# Editing a nanobody against a Deinococcus PsbP-domain protein

The target is a PsbP C-terminal domain-containing protein from Deinococcus, possibly just one domain of it. The site combines a helical face with neighbouring strands and loops. All structures and binding outcomes here are computed predictions rather than measurements.

Target sequence: MKTLHGWTVAAALTLASTALGATFTDKANGFSVTPPAGWNRGNVQGVAVIYGSPTKVDGFTPNVNVAVETLPGTISLTEYGRAGDVQFVKAIPGAKKVSSVRSTLGGYPAISQVYTGTVQGHALYFTQTFAVVGKRAYVLTGTTTPARASMLAPQMAAFVKSFRVLR

Starting nanobody: QVQLQESGGGLVQPGGSLRLSCAASGRLSSDYISSWFRQAPGKEREFVATATDSDDKTFYADSVQGRFTVSRDNAKNTVYLQMNSLKPEDTAVYYCAIFTMRNPGVPRMYWGQGTQVTVSS

Numbering runs sequentially along each chain, not by an antibody scheme. Residues belong to the binder unless marked as the target's. Each mutant is built on and compared with the template, the best design so far.

Mutant 1. I33 in CDR1 rests on target K90 and A91, and M109 in CDR3 on target Y80, G84 and Q87. What is the expected binding outcome of I33V/M109R? Result: Much better predicted binding; this becomes the template. V33 keeps the same partners, while R109 forms a salt bridge with target E69 and hydrogen bonds to target Y80 and Q87. That polar network probably outweighs the salt bridge R108 loses.

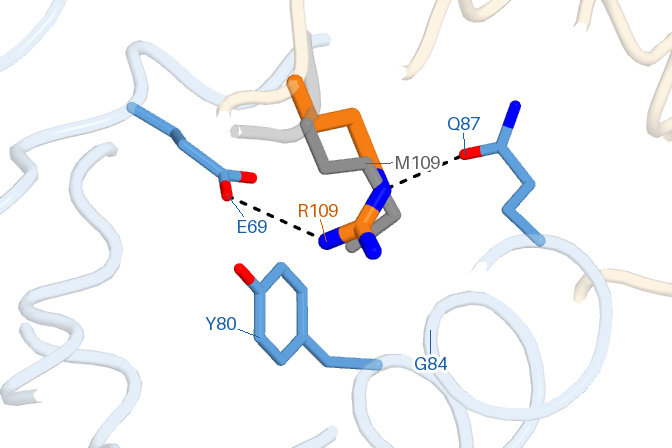
M109R beside target E69, Y80, G84 and Q87, with the old side chain gray, the new one orange and target residues blue. Throughout, dashed lines are the polar contacts of just the one model drawn; the text goes by what most predictions agree on, which may be fewer bonds.

Mutant 2. T50 in CDR2 touches target K90; R108 in CDR3 meets target G46 and V47 and hydrogen-bonds to the target's Q45 backbone. Is T50V/R108K neutral for binding? Result: No, it is predicted to be detrimental. V50 adds target V86 and K108 loses target V47. S35 and A97 lose contacts with target Q87, which may matter more.

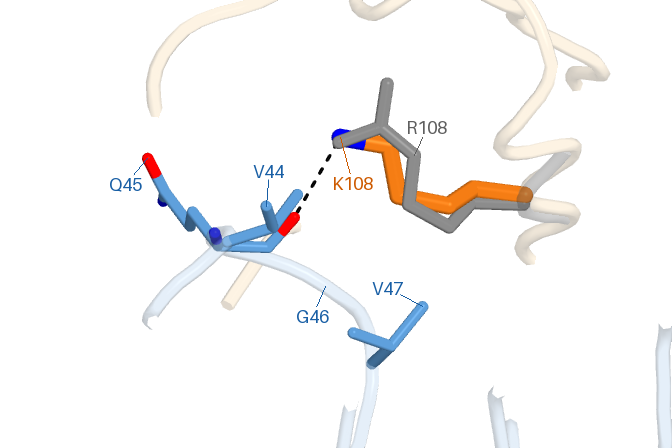
R108K beside target V44, Q45, G46 and V47.

Mutant 3. T52 in CDR2 grazes target K90, and F99 in CDR3 lies against target Q87, F88 and A91. Does T52R/F99L impair binding? Result: No, predicted binding improves, and both edits join the template. R52 hydrogen-bonds to the target's K90 backbone and reaches target P93; L99 retains target Q87 and F88. Arginine's longer reach plausibly helps.

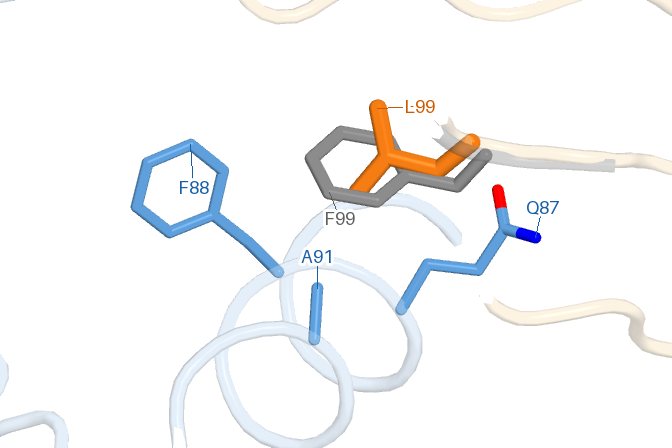
F99L beside target Q87, F88 and A91.

Mutant 4. T50 touches target K90, and V106 in CDR3 touches target I50. Could T50I/V106A weaken the interaction? Result: Unlikely; it is predicted to stay similar, and the template stands. The new isoleucine adds target V86, while A106 only skims the target. Packing gained and lost may cancel.

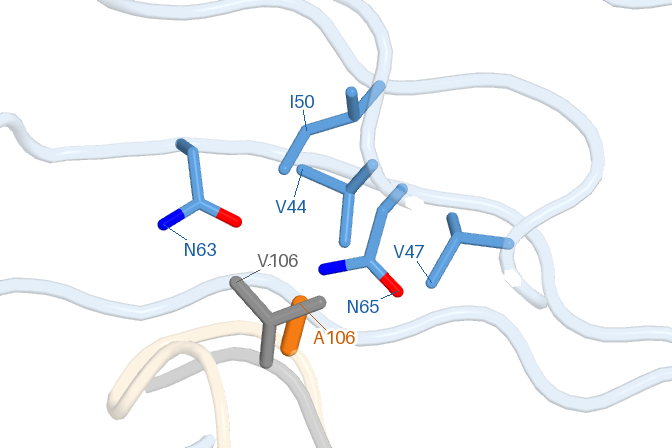
V106A near target V47, I50 and N65.

Mutant 5. T50 leans on target K90, and Y110 in CDR3 brushes target Q45 and G46. Does T50A/Y110E make a better or a worse binder? Result: A worse one, by prediction. A50 hardly reaches target K90, and E110 has no stable partner. Reduced packing or the added charge could be responsible.

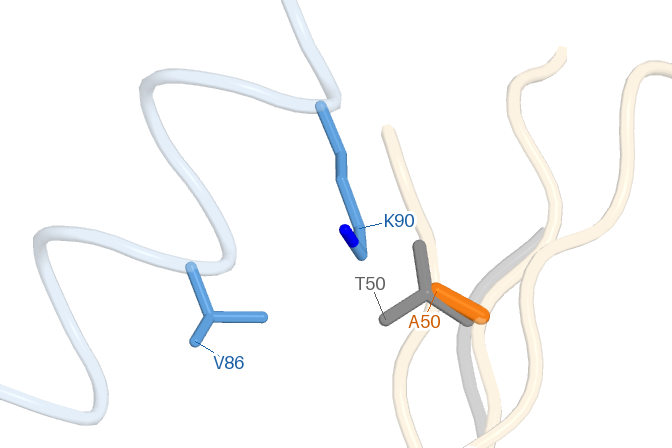
T50A near target V86 and K90.

Mutant 6. S35 in CDR1 hydrogen-bonds to target Q87, and R52 to the target's K90 backbone. Does S35L/R52F improve recognition of the target? Result: No, predicted recognition worsens greatly. L35 sits against target A83 and Q87, and F52 against target A91 and P93. Neither side chain can hydrogen-bond, and nonpolar contact apparently fails to compensate.

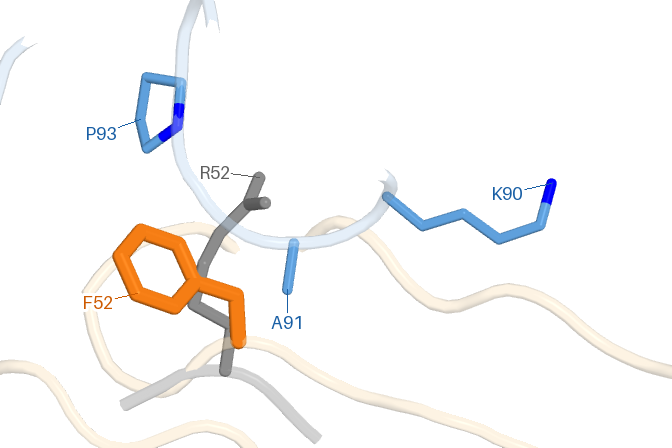
R52F beside target K90, A91 and P93.

Mutant 7. D31 in CDR1 hydrogen-bonds to target Q120, and V106 touches target I50. What is the expected outcome of D31L/V106F? Result: Diminished predicted binding. L31 trades the hydrogen bond for contact with target V119, and F106 spreads over target V44, V47 and I50. The bulky ring may shift CDR3, since P104 loses target Q120 and H122.

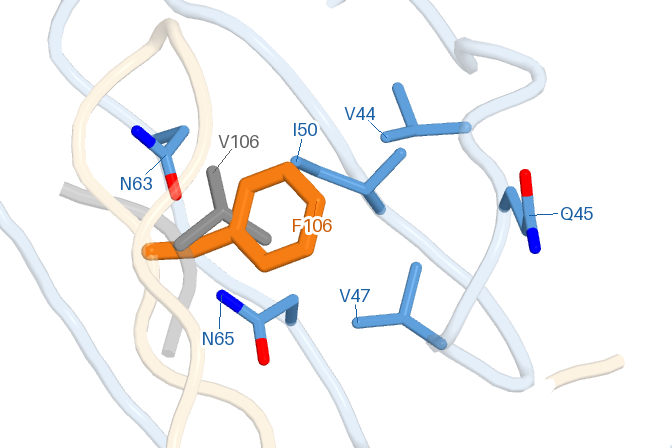
V106F near target V44, V47 and I50.

Mutant 8. D31 hydrogen-bonds to target Q120. In CDR3, N103 touches target V44, P104 meets target V119, Q120 and H122, and the G105 backbone bonds to target T143. Is D31I/N103E/P104G/G105A a neutral change? Result: No, it is predicted to be beneficial and becomes the template. I31 and E103 make only glancing contact. G104 and A105 form backbone hydrogen bonds with target N63 and Q120 respectively, and A105 nestles against target V119 and F126. Removing proline may let the loop settle better, though no edit is isolated.

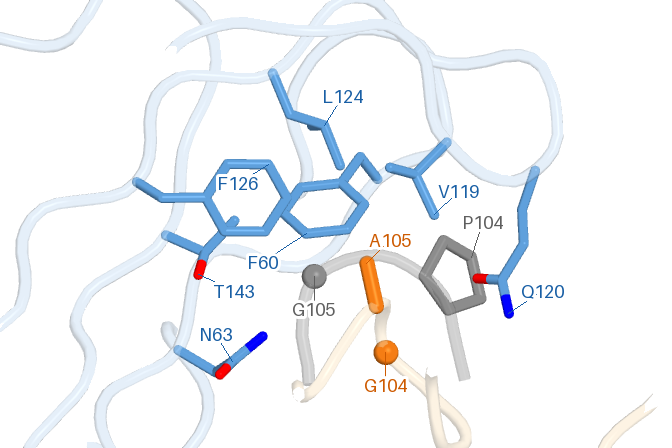
G105A and P104G near target N63, V119, Q120, F126 and T143.

Mutant 9. S35 hydrogen-bonds to target Q87, which I98 in CDR3 grazes. F59 in CDR2 touches target K90, and R108 bonds to the target backbone at G46 and V68. Does S35G/F59L/I98V/R108K impair binding? Result: Yes, predicted binding is impaired. L59, V98 and K108 keep their partners, so suspicion falls on G35, which lacks the hydroxyl to bond with target Q87.

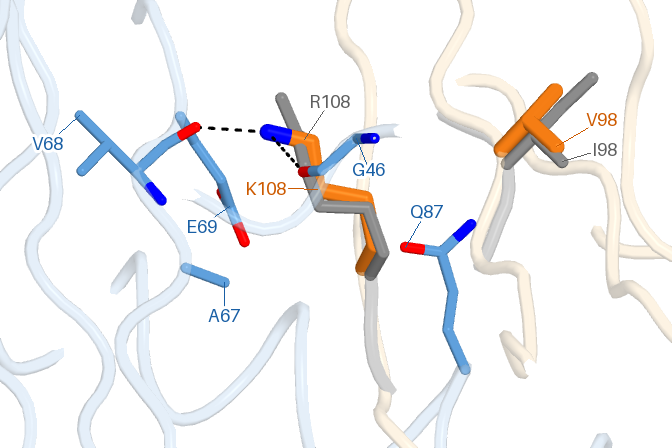
R108K and I98V with target G46, V68 and Q87.

Mutant 10. A105 rests on target V119 and F126, and P107 in CDR3 on target F88 and T141. Could A105G/P107F weaken the interaction? Result: Yes, it is predicted to. G105 keeps only faint contacts, while F107 meets target F88, I92 and F126. Losing alanine's methyl and proline's rigidity may loosen the loop.

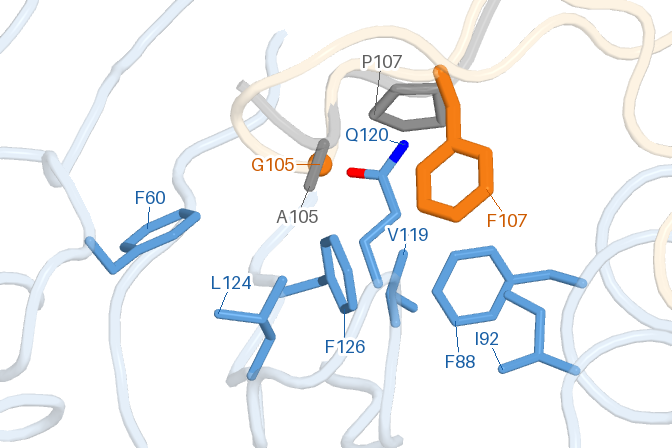
A105G and P107F near target F88, I92, V119 and F126.

Mutant 11. I31 skims target A91 and Q120, and T50 touches target K90. G104 hydrogen-bonds to target N63, and R108 to target G46 and V68. Does I31E/T50R/G104R/R108T make a better or a worse binder? Result: A far worse one, by prediction. E31 has no lasting contact, R104 keeps the backbone bond, and T108 merely touches target G46. R50 puts positive charge beside target K90, making repulsion a likely contributor.

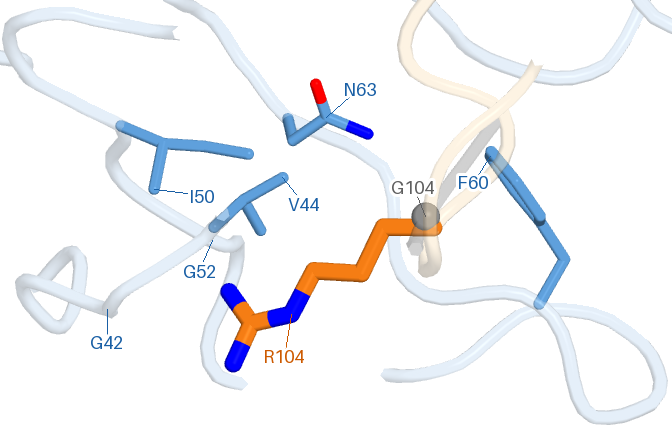
G104R near target V44, I50, F60 and N63.

Mutant 12. S35 and R109 hydrogen-bond to target Q87, and R109 also holds target E69 and Y80. I98 and E103 brush target Q87 and V44 respectively. Does S35F/I98V/E103G/R109G improve recognition? Result: No, predicted recognition worsens greatly. The mutant cannot be placed reliably on the target, so its contacts are unknown. Removing the arginine network and crowding position 35 are plausible causes.

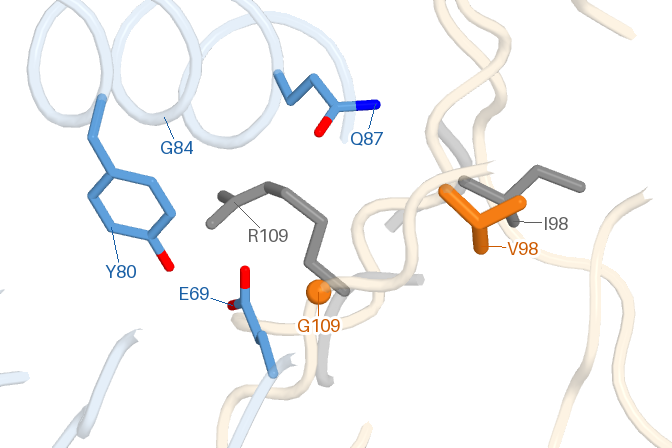
R109G and I98V, laid onto the template's pose, with target E69, Y80, G84 and Q87.

Mutant 13. V33 lies against target Q87, K90 and A91, and S35 hydrogen-bonds to target Q87. What is the expected outcome of V33I/S35D? Result: Sharply diminished predicted binding. Both new residues keep those contacts, which leaves the size of the drop unexplained. However, F37 and A97 lose target Q87, hinting that extra charge or bulk disturbs its surroundings.

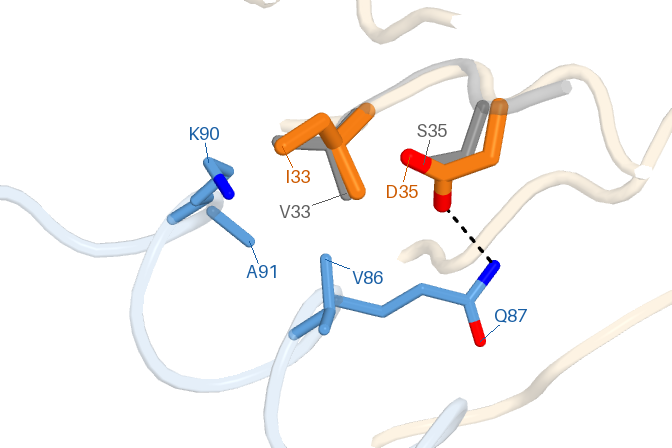
V33I and S35D beside target V86, Q87, K90 and A91.

Mutant 14. A105 touches target V119 and F126 and bonds to target Q120; R108 bonds to target G46 and V68. Is A105V/R108V neutral for binding? Result: Yes, it is predicted to be neutral, and the template stays. V105 meets target F60, V119 and L124, and V108 meets target G46. New nonpolar contact may offset the lost hydrogen bonds.

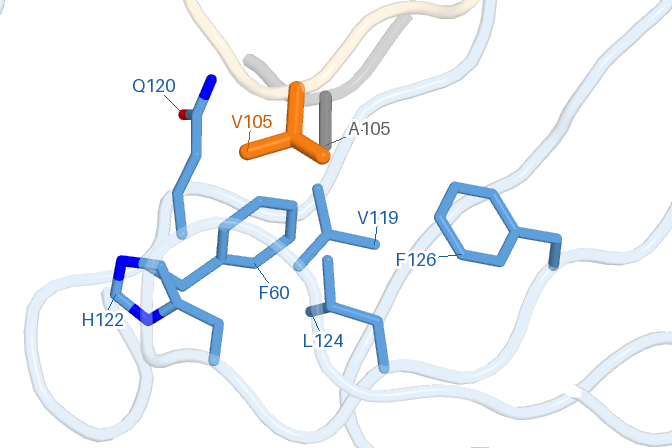
A105V near target F60, V119, L124 and F126.

Mutant 15. S35 and the backbone of A97 in CDR3 both hydrogen-bond to target Q87. Does S35G/A97Y impair binding? Result: Yes, modelled binding is impaired. G35 loses steady contact, and Y97 presses against target Q87 without bonding to it. That glutamine's loss of polar partners is the likely cost.

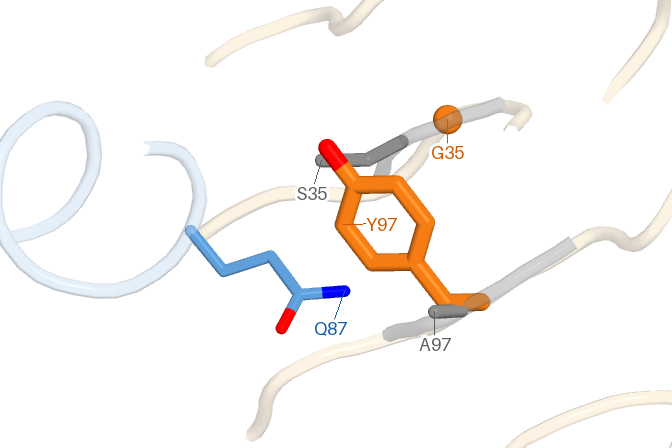
A97Y and S35G beside target Q87.

Mutant 16. R52 hydrogen-bonds to the target backbone at K90, and R108 does so at target G46 and V68. Could R52L/R108L weaken the interaction? Result: Unlikely; it is expected to stay similar, so the template is kept. L52 lies on target K90, and L108 on target G46 and V47. Leucine packing appears able to replace these bonds.

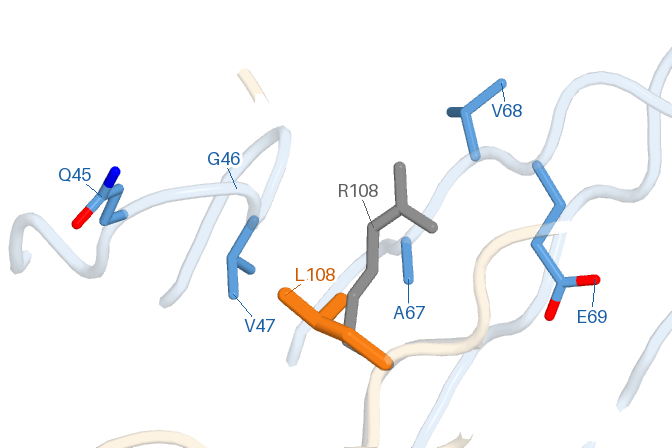
R108L near target G46, V47 and V68.

Mutant 17. G104 and A105 make backbone bonds to target N63 and Q120 respectively, with A105 against target V119 and F126. Does G104D/A105T make a better or a worse binder? Result: A worse one, by prediction. D104 touches target V44, and T105 meets target F60, V119, Q120 and L124. Both backbone bonds disappear, perhaps because the larger polar side chains reposition the loop.

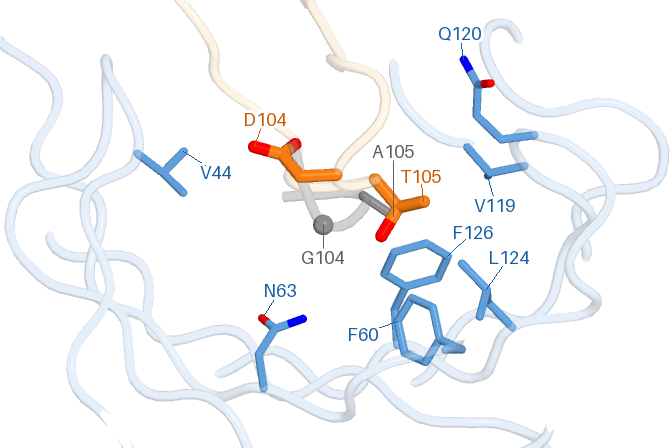
A105T and G104D near target V44, N63, V119 and Q120.

The best design overall is mutant 8, predicted to bind far better than the starting nanobody, with a confidently modelled interface. It carries D31I/I33V/T52R/F99L/N103E/P104G/G105A/M109R.

Final sequence: QVQLQESGGGLVQPGGSLRLSCAASGRLSSIYVSSWFRQAPGKEREFVATARDSDDKTFYADSVQGRFTVSRDNAKNTVYLQMNSLKPEDTAVYYCAILTMREGAVPRRYWGQGTQVTVSS

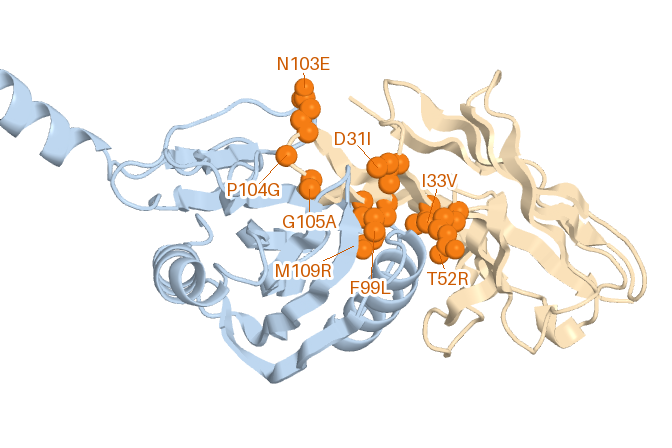
The final complex, with the target pale blue, the binder pale orange and side chains that differ from the start as orange spheres.

What does this target want from a binder? Because edits always come in groups, each preference is an inference. The predictions chiefly favor polar partners around target Q87: serine at 35, the backbone of a small residue at 97, and arginine at 109, which also engages target E69 and Y80. Every mutant replacing S35 fares worse.

They also favor a CDR3 with glycine at 104, a small nonpolar residue at 105, and L99, M101 and P107 against target F88. V33 and the framework aromatics F37, F47 and W111 cover the target helix, while E44 pairs with target R82. Positions 52 and 108 appear more permissive, accepting leucine in place of arginine.

The predictions disfavor bulk, charge or glycine at 35, positive charge at 50 beside target K90, aromatic rings at 97, 106 or 107, and removal of the arginine at 109.